# Mutating an antibody Fv against plastocyanin

An arginine in a loop of the target, plastocyanin from Pseudomonadota, distinguished this site: in the starting complex, aromatic side chains and a glutamate from the antibody gathered around it. All structures and outcomes here were computed, by predicting and scoring interfaces, and none was confirmed experimentally.

Target sequence: MTPVFSTLVRAASLVLGSTGLLFAFADAALADDSRTFTVVNGTSLPIRQIIVSPHDQSQWGPNLLRVPLLQPGQSHTVTVPPSFTDCNQDIKVAFEGIDAQPVWEYLNICNLRRIKLQYDAMSGVPLASYDE

Starting Fv: VH: QVQLQQSGAELARPGASVKLSCKASGYTFTDYFISWVKQRTGQGLEWIGENYPGTGDAYHNEKFRGKATLTADKSSSTAYVQLSSLTSEDSAVYFCARLDYYYPQTYWGQGTLVTVSA VL: DVLMTQTPLSLPVSLGDQASISCRSSQSLVDINGNTYLEWYLQKPGQSPKLLIYKVSNRASGVPDRFSGSGSGTDFTLKISRVEAEDLGVYYCFQYTFVPPTFGGGTKLEIK

The predicted pose of the binder on its target:
């Protein structure tokens, strides 16, 4: 029997005051699904595919949606397998009705809980708001 | 070792509901989707939908919206499909499965036979 | 929905024969990145389906090398080079490039 350290999803202590303290404690209370996050379609267009790749590697995986279309304002659980060792990922979407495939870059999916994707088809600029 | 153990056969009357269970073991239940697949006797396979026990989210094939309700109980590591307003078209074997779209590791329950007869 | 059409519906063989099963999709199964998510399953009587081939041509763990998959776009083939008794059953193709994922109607491999 191996020694048991509860490998915690440590709430990353971004302690500015170096409480140095104990937010770096083993955080045995967190359920570990660090490769799972919620995507919110914050765009005005239905999304038909959501795929991820390690940052700047263009090694895109299969569609992560489990519905044909993610409508504006809808949310969807996204799960990326634990064998993806790179935490920094890019998200690409395909829309229904237009050919643009915008990319949101450099997202730490190991800590990401929720991301709202924003995209103005007229300006072509992808934006996001997110929680970690 | 990953195992999915399904509940026993069901005999029901038209108009009733049944709730089928799928108990998972050998992995972290909350980290994977559980899929449900219908197979009518002598016919092919249909994907009913799947749910993610970690969040409770469920995603359905439109053909089964309103017919099938997918849930999970994290404390017992058990996924459920409830079939409502049963008709003879619902007589089938129902499988739960952990289908991994990234990697070639799929795990299937043994199936549960549902028979709907007057 | 993507329709998956298998031929033949029934394939009688003698043991040791080569067998070939076709699966055609109603639209290309190539995703926005050029990947094709097409699988083959075998279901023996009274059993659950078992994965044989993933991503068109890759054998799943423990699958004998007499099984091979090929194809692209809308046209896919599973071949069995030397049929053994344990290979008998119903074969299904399955796509998950598009939602909902869909199965073919099945091909029954059976003894002449």
């Amino acid at each position: 029997m191996t020694p048991v350290f509860s490998t915690l999803v440590r709430a990353a202590s971004l302690v500015l005051g170096s409480t140095g303290l104990l937010f770096a404690f083993a955080d045995a209370a967190l359920a570990d699904d660090s490769r799972t996050f919620t995507v919110v379609n914050g765009t005005s267009l239905p999304i038909r595919q959501i795929i991820v790749s390690p940052h700047d590697q263009s090694q895109w995986g299969p569609n992560l949606l489990r519905v044909p279309l993610l409508q504006p304002g809808q949310s969807h659980t996204v799960t990326v397998p634990p064998s993806f060792t790179d935490c920094n990922q890019d998200i690409k979407v395909a829309f229904e009705g237009i050919d643009a495939q915008p990319v949101w870059e450099y997202l730490n999916i190991c800590n990401l809980r929720r991301i709202k994707l924003q995209y103005d088809a007229m300006s072509g600029v992808p934006l996001a708001s997110y929680d970690e | 070792q990953v195992q999915l153990q399904q509940s026993g056969a069901e005999l029901a009357r038209p108009g009733a509901s049944v709730k089928l269970s799928c108990k998972a073991s050998g992995y972290t239940f909350t980290d994977y989707f559980i899929s449900w697949v219908k197979q009518r006797t002598g016919q092919g396979l249909e994907w009913i939908g799947e749910n993610y026990p970690g969040t409770g989210d469920a995603y359905h094939n439109e053909k089964f919206r309103g017919k099938a309700t997918l849930t999970a109980d994290k404390s017992s590591s058990t996924a459920y499909v409830q079939l409502s307003s049963l008709t003879s078209e619902d007589s089938a074997v129902y499988f739960c499965a952990r289908l991994d779209y990234y990697y070639p590791q799929t795990y299937w329950g043994q199936g549960t036979l549902v028979t709907v007869s007057a | 929905d993507v329709l998956m059409t298998q031929t033949p519906l029934s394939l009688p063989v003698s043991l040791g024969d080569q067998a070939s099963i076709s699966c055609r999709s109603s639209q290309s199964l190539v995703d926005i990145n050029g990947n094709t998510y097409l699988e083959w399953y075998l279901q023996k009587p009274g059993q659950s389906p078992k994965l044989l081939i993933y991503k068109v041509s890759n054998r799943a763990s423990g699958v004998p090398d007499r099984f091979s998959g090929s194809g692209s776009g809308t046209d896919f083939t599973l071949k069995i080079s030397r049929v053994e008794a344990e290979d008998l059953g119903v074969y299904y193709c399955f796509q998950y490039t598009f939602v909902p994922p869909t199965f073919g109607g099945g091909t029954k491999l059976e003894i002449k």

That arginine was target R66. Numbering runs sequentially along each chain and follows no antibody scheme.

## 1. Heavy-chain D31Y and light-chain D31E

Heavy-chain D31, in CDR-H1, only grazed target D33 and T79, while light-chain D31, in CDR-L1, brushed target Q49 and G61. The double mutant ranked higher and was carried forward. The tyrosine lay against target R35 and P82, and the glutamate reached Q49, P62 and N63, hydrogen bonding to the N63 backbone. Nearby, light-chain N33 exchanged its hydrogen bond with target K92 for bonds to the W60 and G61 backbone. Longer side chains probably closed gaps, though neither mutation was tested alone.

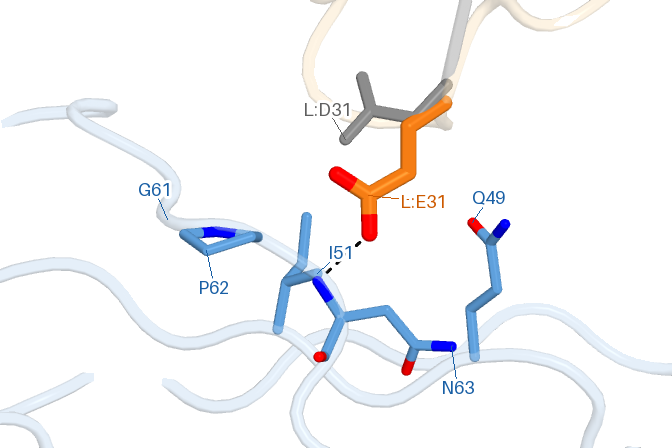
Light-chain D31E, with the old side chain gray, the new one orange, and target residues including Q49, P62 and N63 blue. Here and below, any dashes link polar atoms that lie close in one sampled model; the text counts only contacts that most of the models share.

## 2. Heavy-chain Y59T and Y102V

Heavy-chain Y59 (CDR-H2) touched target R66, V67 and H76, and Y102 (CDR-H3) covered target G61, P62, L64 and P81. The variant ranked far lower than the best design so far. Threonine made only a hydrogen bond to the target R66 backbone, and valine retained just P62 and P81, suggesting that short branched side chains could not replace the rings.

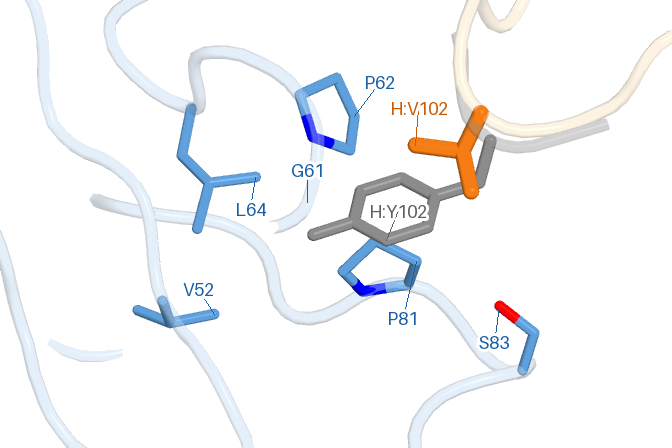
Heavy-chain Y102V beside target G61, P62, L64 and P81.

## 3. Heavy-chain Y32V and light-chain I32Y

Heavy-chain Y32 rested on target P82. Light-chain I32 sat among target Q49, I51, K92, A94 and Q101, its backbone hydrogen bonded to Q49. The mutations were predicted to diminish binding greatly. No reliable pose emerged, though tyrosine may have been too bulky for the isoleucine's niche.

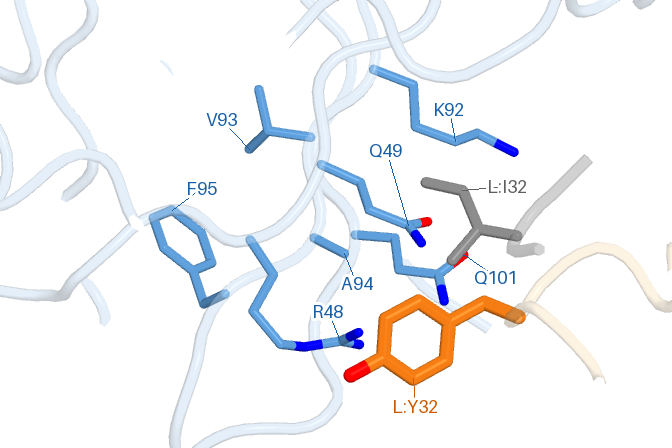
Light-chain I32Y, overlaid on the earlier pose, near target Q49, K92, A94 and Q101.

## 4. Heavy-chain F33D and Y103L, light-chain Y37I

Heavy-chain F33 lay against target R66, heavy-chain Y103 hydrogen bonded to target S83, and light-chain Y37 met target P62. This variant was far inferior by the score and could not be placed with confidence. Losing three rings at once plausibly removed too much packing.

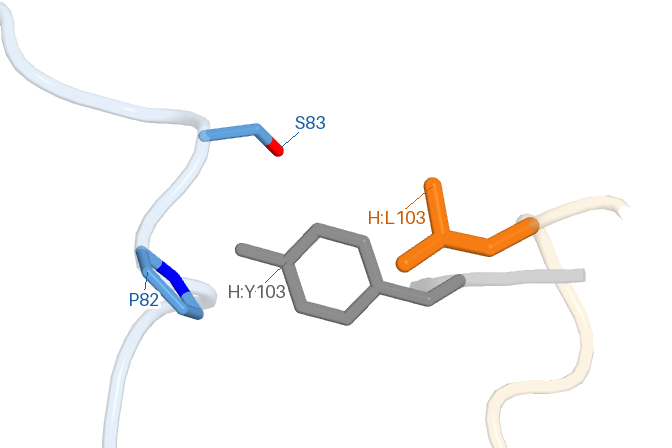
Heavy-chain Y103L with target P82 and S83.

## 5. Heavy-chain Y102W, light-chain N33E and N35H

Heavy-chain Y102 covered target G61, P62, L64 and P81. Light-chain N33 bonded to the target W60 and G61 backbone, whereas light-chain N35 had no stable partner. The combination was predicted to boost binding and became the best design so far.

Tryptophan extended the packing to target V52 and F84. Glutamate lay against target I51 and W60 and formed a salt bridge with K92, while histidine bonded to the W60 backbone. The broader ring and new polar pairings together apparently outweighed the loss of light-chain E31's packing against target Q49 and P62 and its bond to N63.

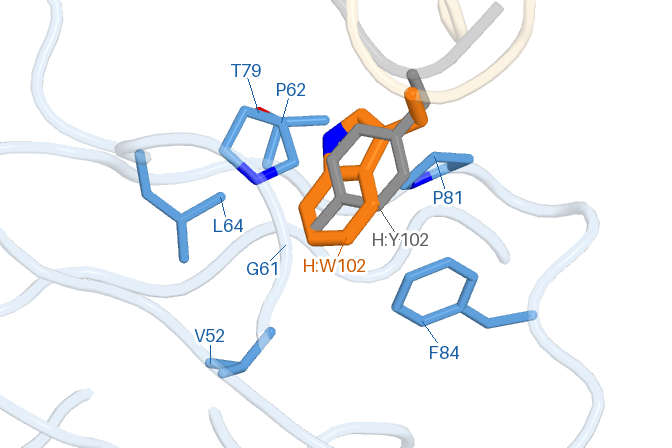
Heavy-chain Y102W among target V52, P62, L64, P81 and F84.

## 6. Heavy-chain E50S and G54F

In CDR-H2, E50 formed the salt bridge with target R66, and G54 made no persistent contact. This step was predicted to be strongly deleterious and yielded no dependable structure. Depriving the arginine of its counter-charge was a likely cause, although replacing a flexible glycine could also have distorted the loop.

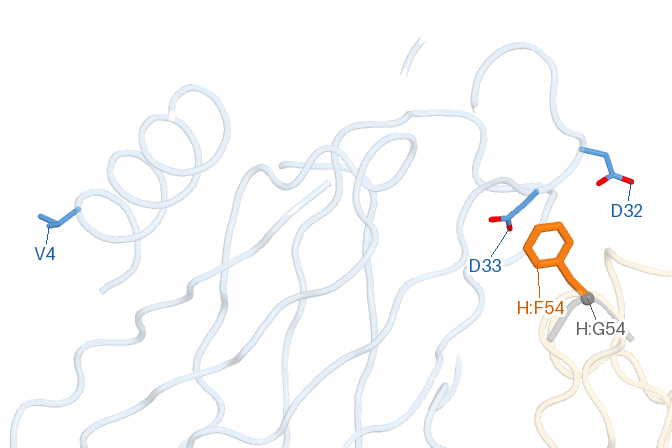
Heavy-chain G54F with target V4, D32 and D33.

## 7. Heavy-chain Y52L and light-chain Y37M

Heavy-chain Y52 touched target T79, and light-chain Y37 touched target P62. The result was a much poorer predicted binder. Leucine kept its contact, but methionine found no lasting partner. Heavy-chain W102 lost target L64 and light-chain V99 lost target P68, while heavy-chain Y31 and W102 gained target D32 and W60, respectively. The tyrosines may therefore have helped to seat the wider interface.

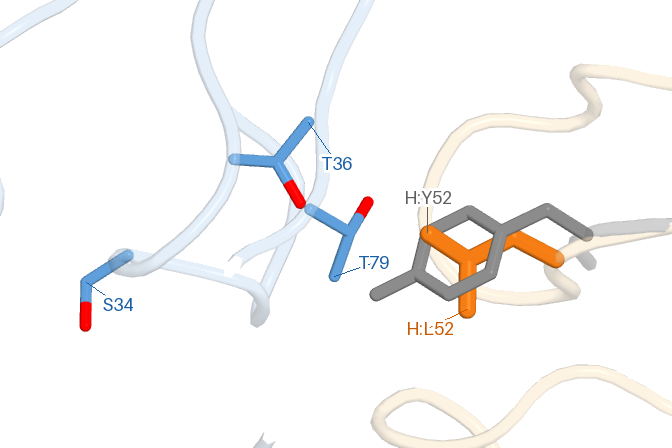
Heavy-chain Y52L near target S34, T36 and T79.

## 8. Heavy-chain W102N, light-chain I32S and Y37F

Heavy-chain W102 occupied the patch around target L64, P81 and F84, light-chain I32 the one around target I51 and A94, and light-chain Y37 met target P62. The triple mutant ranked far lower, and its placement was uncertain. Putting small polar residues on two largely hydrophobic patches probably mattered more than removing a hydroxyl.

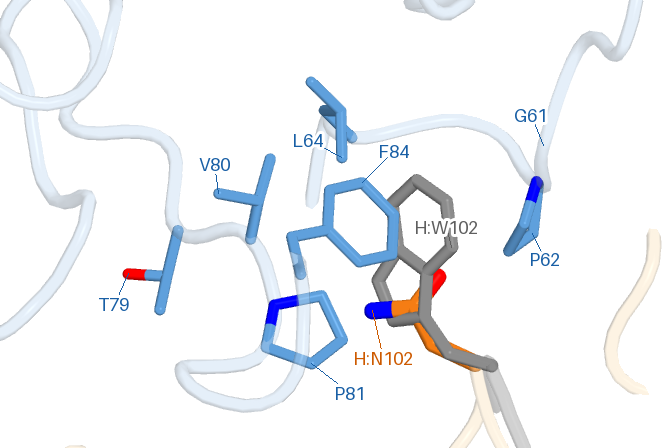
Heavy-chain W102N, superimposed on the earlier pose, with target P62, L64, P81 and F84.

## 9. Heavy-chain T28S, light-chain I32S and E33W

Heavy-chain T28 had no regular contact, light-chain I32 lay over target I51 and A94, and light-chain E33 paired with target K92. These changes were predicted to diminish binding sharply. Without a trustworthy pose, lost hydrophobic packing and a lost charge pair could only be suspected.

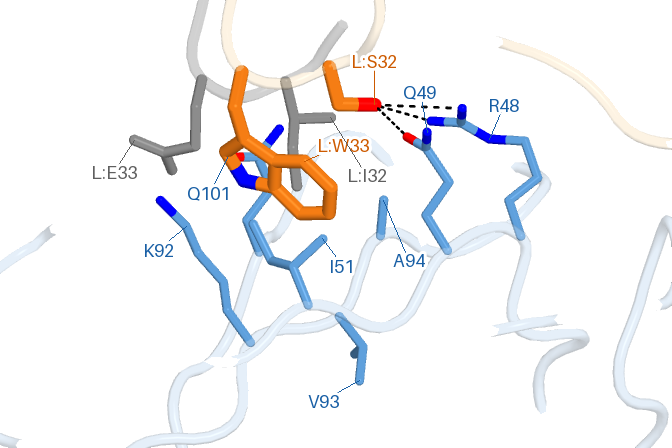
Light-chain E33W and I32S near target Q49, I51, K92 and A94.

## 10. Heavy-chain E50D and Y59V

Heavy-chain E50 and Y59 both lay against target R66, the tyrosine also reaching target V67 and H76. The variant was inferior by the score. Aspartate preserved the salt bridge but not the packing, and valine touched only R66. Heavy-chain D57 and D100 picked up target T77 and P81, seemingly too little to offset the looser enclosure of the arginine.

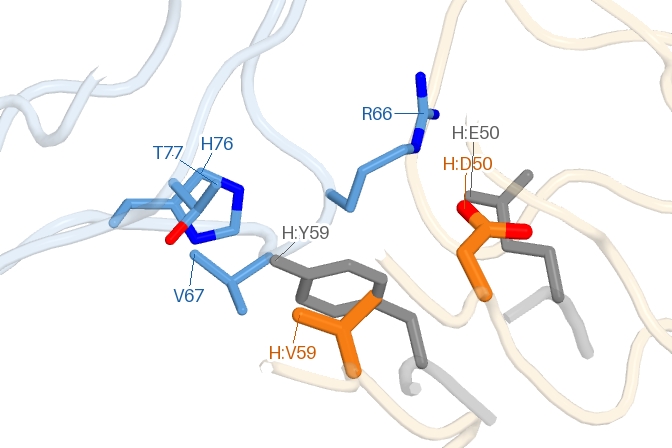
Heavy-chain Y59V and E50D with target R66, V67, H76 and T77.

## 11. Heavy-chain Y32F and Y52F, light-chain H35R

The heavy-chain tyrosines contacted target P82 and T79, respectively, and light-chain H35 bonded to the target W60 backbone. This step ranked lower. Heavy-chain F32 lost its contact, F52 kept its own, and the new arginine bonded to the backbone of target W60 and G61. Losing target P82 may have contributed, but the contacts did not clearly explain the result.

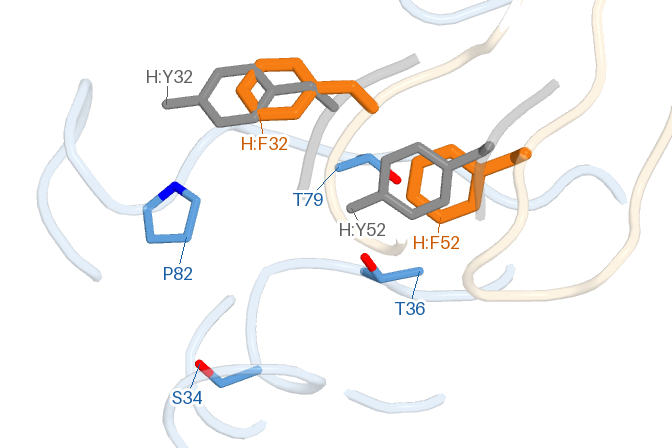
Heavy-chain Y52F and Y32F with target S34, T36, T79 and P82.

## 12. Heavy-chain Y103L, light-chain Y96F and P100V

Heavy-chain Y103 rested on target P81 and S83, while light-chain Y96 and P100, in CDR-L3, had no consistent contacts. The set was predicted to be beneficial and was retained. Leucine still touched target S83, phenylalanine now met target P62, and valine remained unengaged. Added nonpolar packing at that proline was a plausible reason, but no single mutation could be credited. The leucine's acceptance here suggested that it had not driven the decline in step 4.

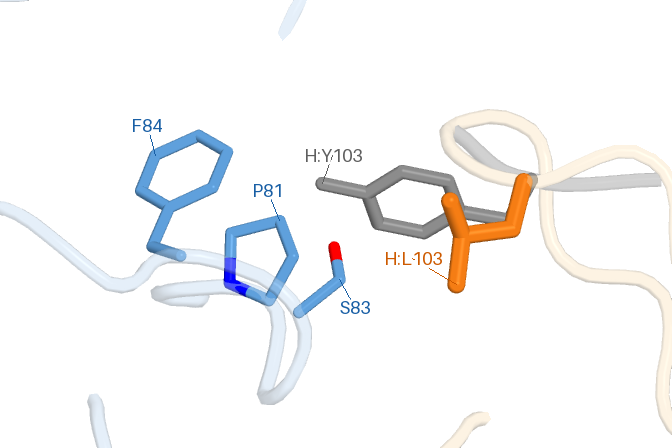
Heavy-chain Y103L beside target P81, S83 and F84.

## 13. Heavy-chain F33D and light-chain I32S

Heavy-chain F33 now spanned target R66 and T79, and light-chain I32 contacted target Q49, I51, A94 and Q101. The pair gave a far poorer predicted binder with no credible pose. Although aspartate can pair with arginine, that possibility apparently did not compensate for removing two hydrophobic side chains.

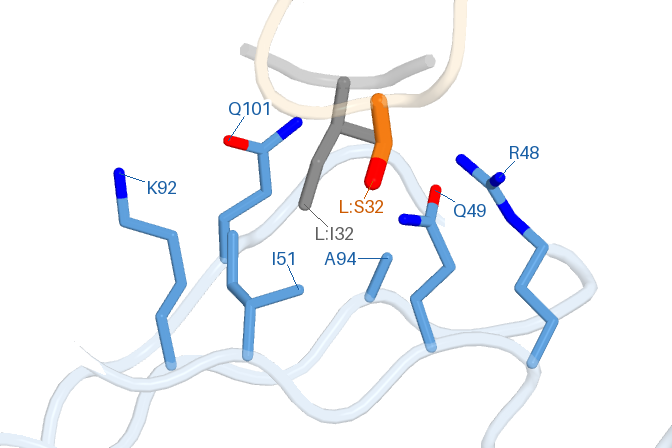
Light-chain I32S, laid onto the earlier pose, among target Q49, I51, A94 and Q101.

## 14. Heavy-chain Y52A and Y101W, light-chain H35M

Heavy-chain Y52 touched target S34, T36 and T79, hydrogen bonding to the S34 backbone. Heavy-chain Y101 flanked target R66, and light-chain H35 bonded to the target W60 backbone. The variant ranked much lower and left the pose unresolved. Neither alanine nor methionine could replace those hydrogen bonds, and tryptophan may have crowded the arginine.

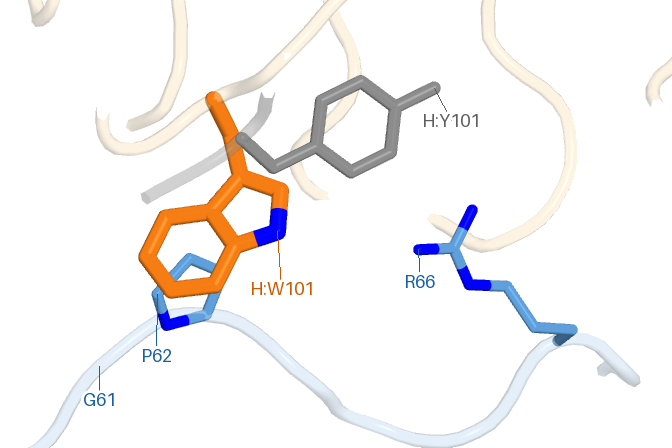
Heavy-chain Y101W, overlaid on the earlier pose, with target G61, P62 and R66.

## 15. Heavy-chain Y31F, F33Y and W102L

In the heavy chain, Y31 touched target D33, R35 and P82; F33 touched target R66 and T79; and W102 covered target G61, P62, L64, P81 and F84. The mutant was markedly inferior by the score. Phenylalanine lost target P82, tyrosine lost T79 but hydrogen bonded to R66, and leucine held only P62 and P81. Heavy-chain D57 gained a bond to target T77 as heavy-chain Y52 lost its bond to target S34. New hydrogen bonds seemingly could not make up for reduced packing.

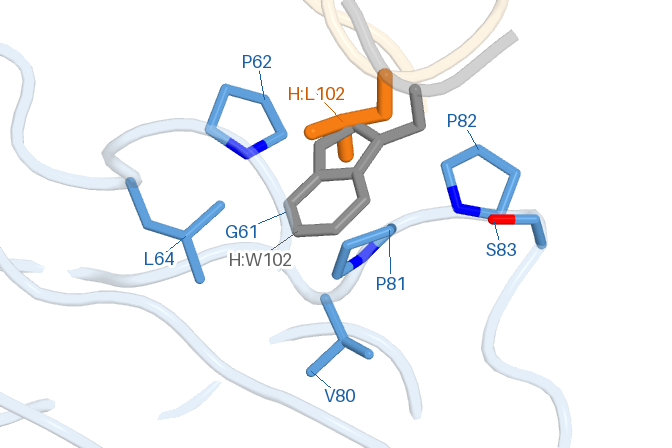
Heavy-chain W102L near target G61, P62, L64 and P81.

## 16. Heavy-chain F33D and light-chain E33N

Heavy-chain F33 adjoined target R66 and T79, while light-chain E33, here reverted to its starting residue, met target I51, W60 and K92. The changes were predicted to be highly deleterious. No pose was convincing, but removing both a ring beside the arginine and the charge opposite the lysine offered a likely explanation.

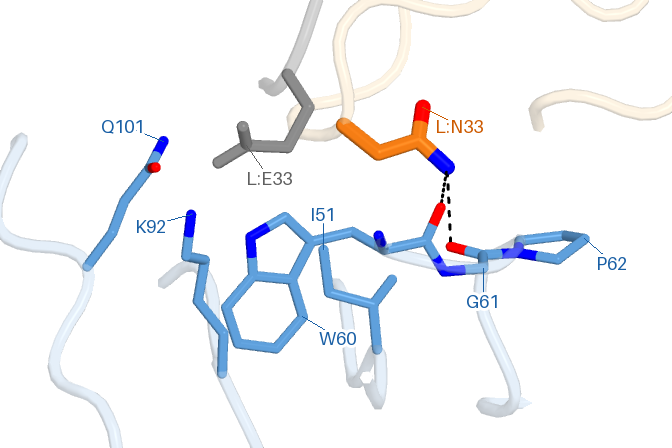
Light-chain E33N with target I51, W60 and K92.

## 17. Heavy-chain Y52R, light-chain F96L and V99T

Heavy-chain Y52 engaged target S34, T36 and T79, light-chain F96 met target P62, and light-chain V99 lay along target R66, V67 and P68. This variant ranked far lower and could not be positioned reliably. Losing two rings and adding polarity beside the target's valine and proline may have weakened the fit.

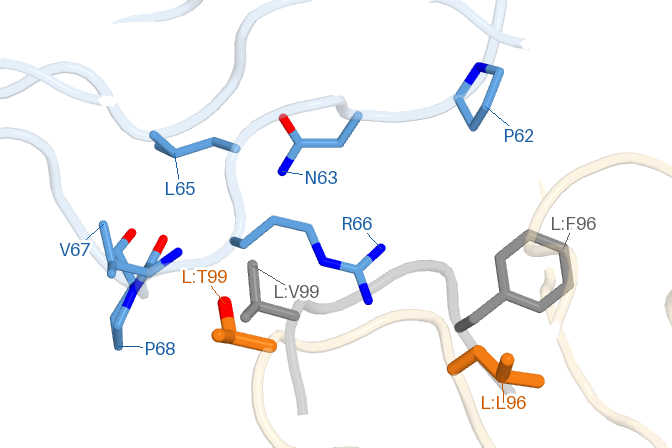
Light-chain V99T and F96L beside target P62, R66, V67 and P68.

## What the predictions favored

The best design overall came from step 12 and ranked far higher than the start, with a confidently predicted interface. It carried heavy-chain D31Y, Y102W and Y103L, and light-chain D31E, N33E, N35H, Y96F and P100V.

Final Fv: VH: QVQLQQSGAELARPGASVKLSCKASGYTFTYYFISWVKQRTGQGLEWIGENYPGTGDAYHNEKFRGKATLTADKSSSTAYVQLSSLTSEDSAVYFCARLDYWLPQTYWGQGTLVTVSA VL: DVLMTQTPLSLPVSLGDQASISCRSSQSLVEIEGHTYLEWYLQKPGQSPKLLIYKVSNRASGVPDRFSGSGSGTDFTLKISRVEAEDLGVYYCFQFTFVVPTFGGGTKLEIK

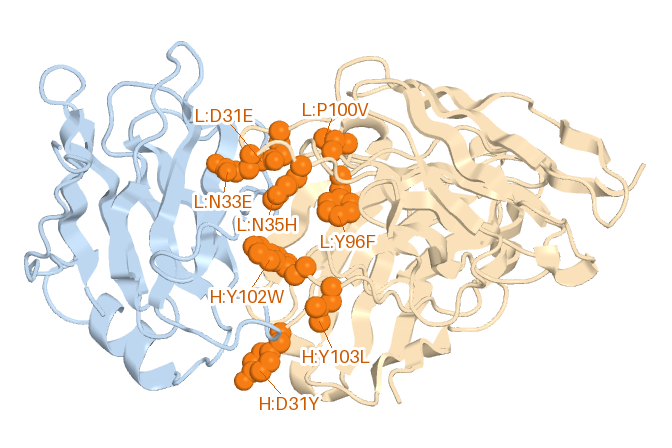
The whole final complex, with the target pale blue, the binder pale orange, and side chains that differ from the start as orange spheres.

Because mutations always came in groups, preferences at single positions remained inferences. Around target R66, the predictions favored a full-length glutamate at heavy-chain 50, aromatic rings at heavy-chain 33, 59 and 101, and valine at light-chain 99. The patch formed by target P62, L64, P81 and F84 suited tryptophan at heavy-chain 102, supported by rings at light-chain 37 and 96, while leucine sufficed at heavy-chain 103.

In CDR-L1, they favored isoleucine at 32 over target I51 and A94, glutamate at 33 opposite target K92, and histidine at 35 for the target W60 backbone. Tyrosines at heavy-chain 31, 32 and 52 completed the interface. The predictions argued against shrinking the central rings, placing a small polar or bulky residue at light-chain 32, and removing either salt bridge.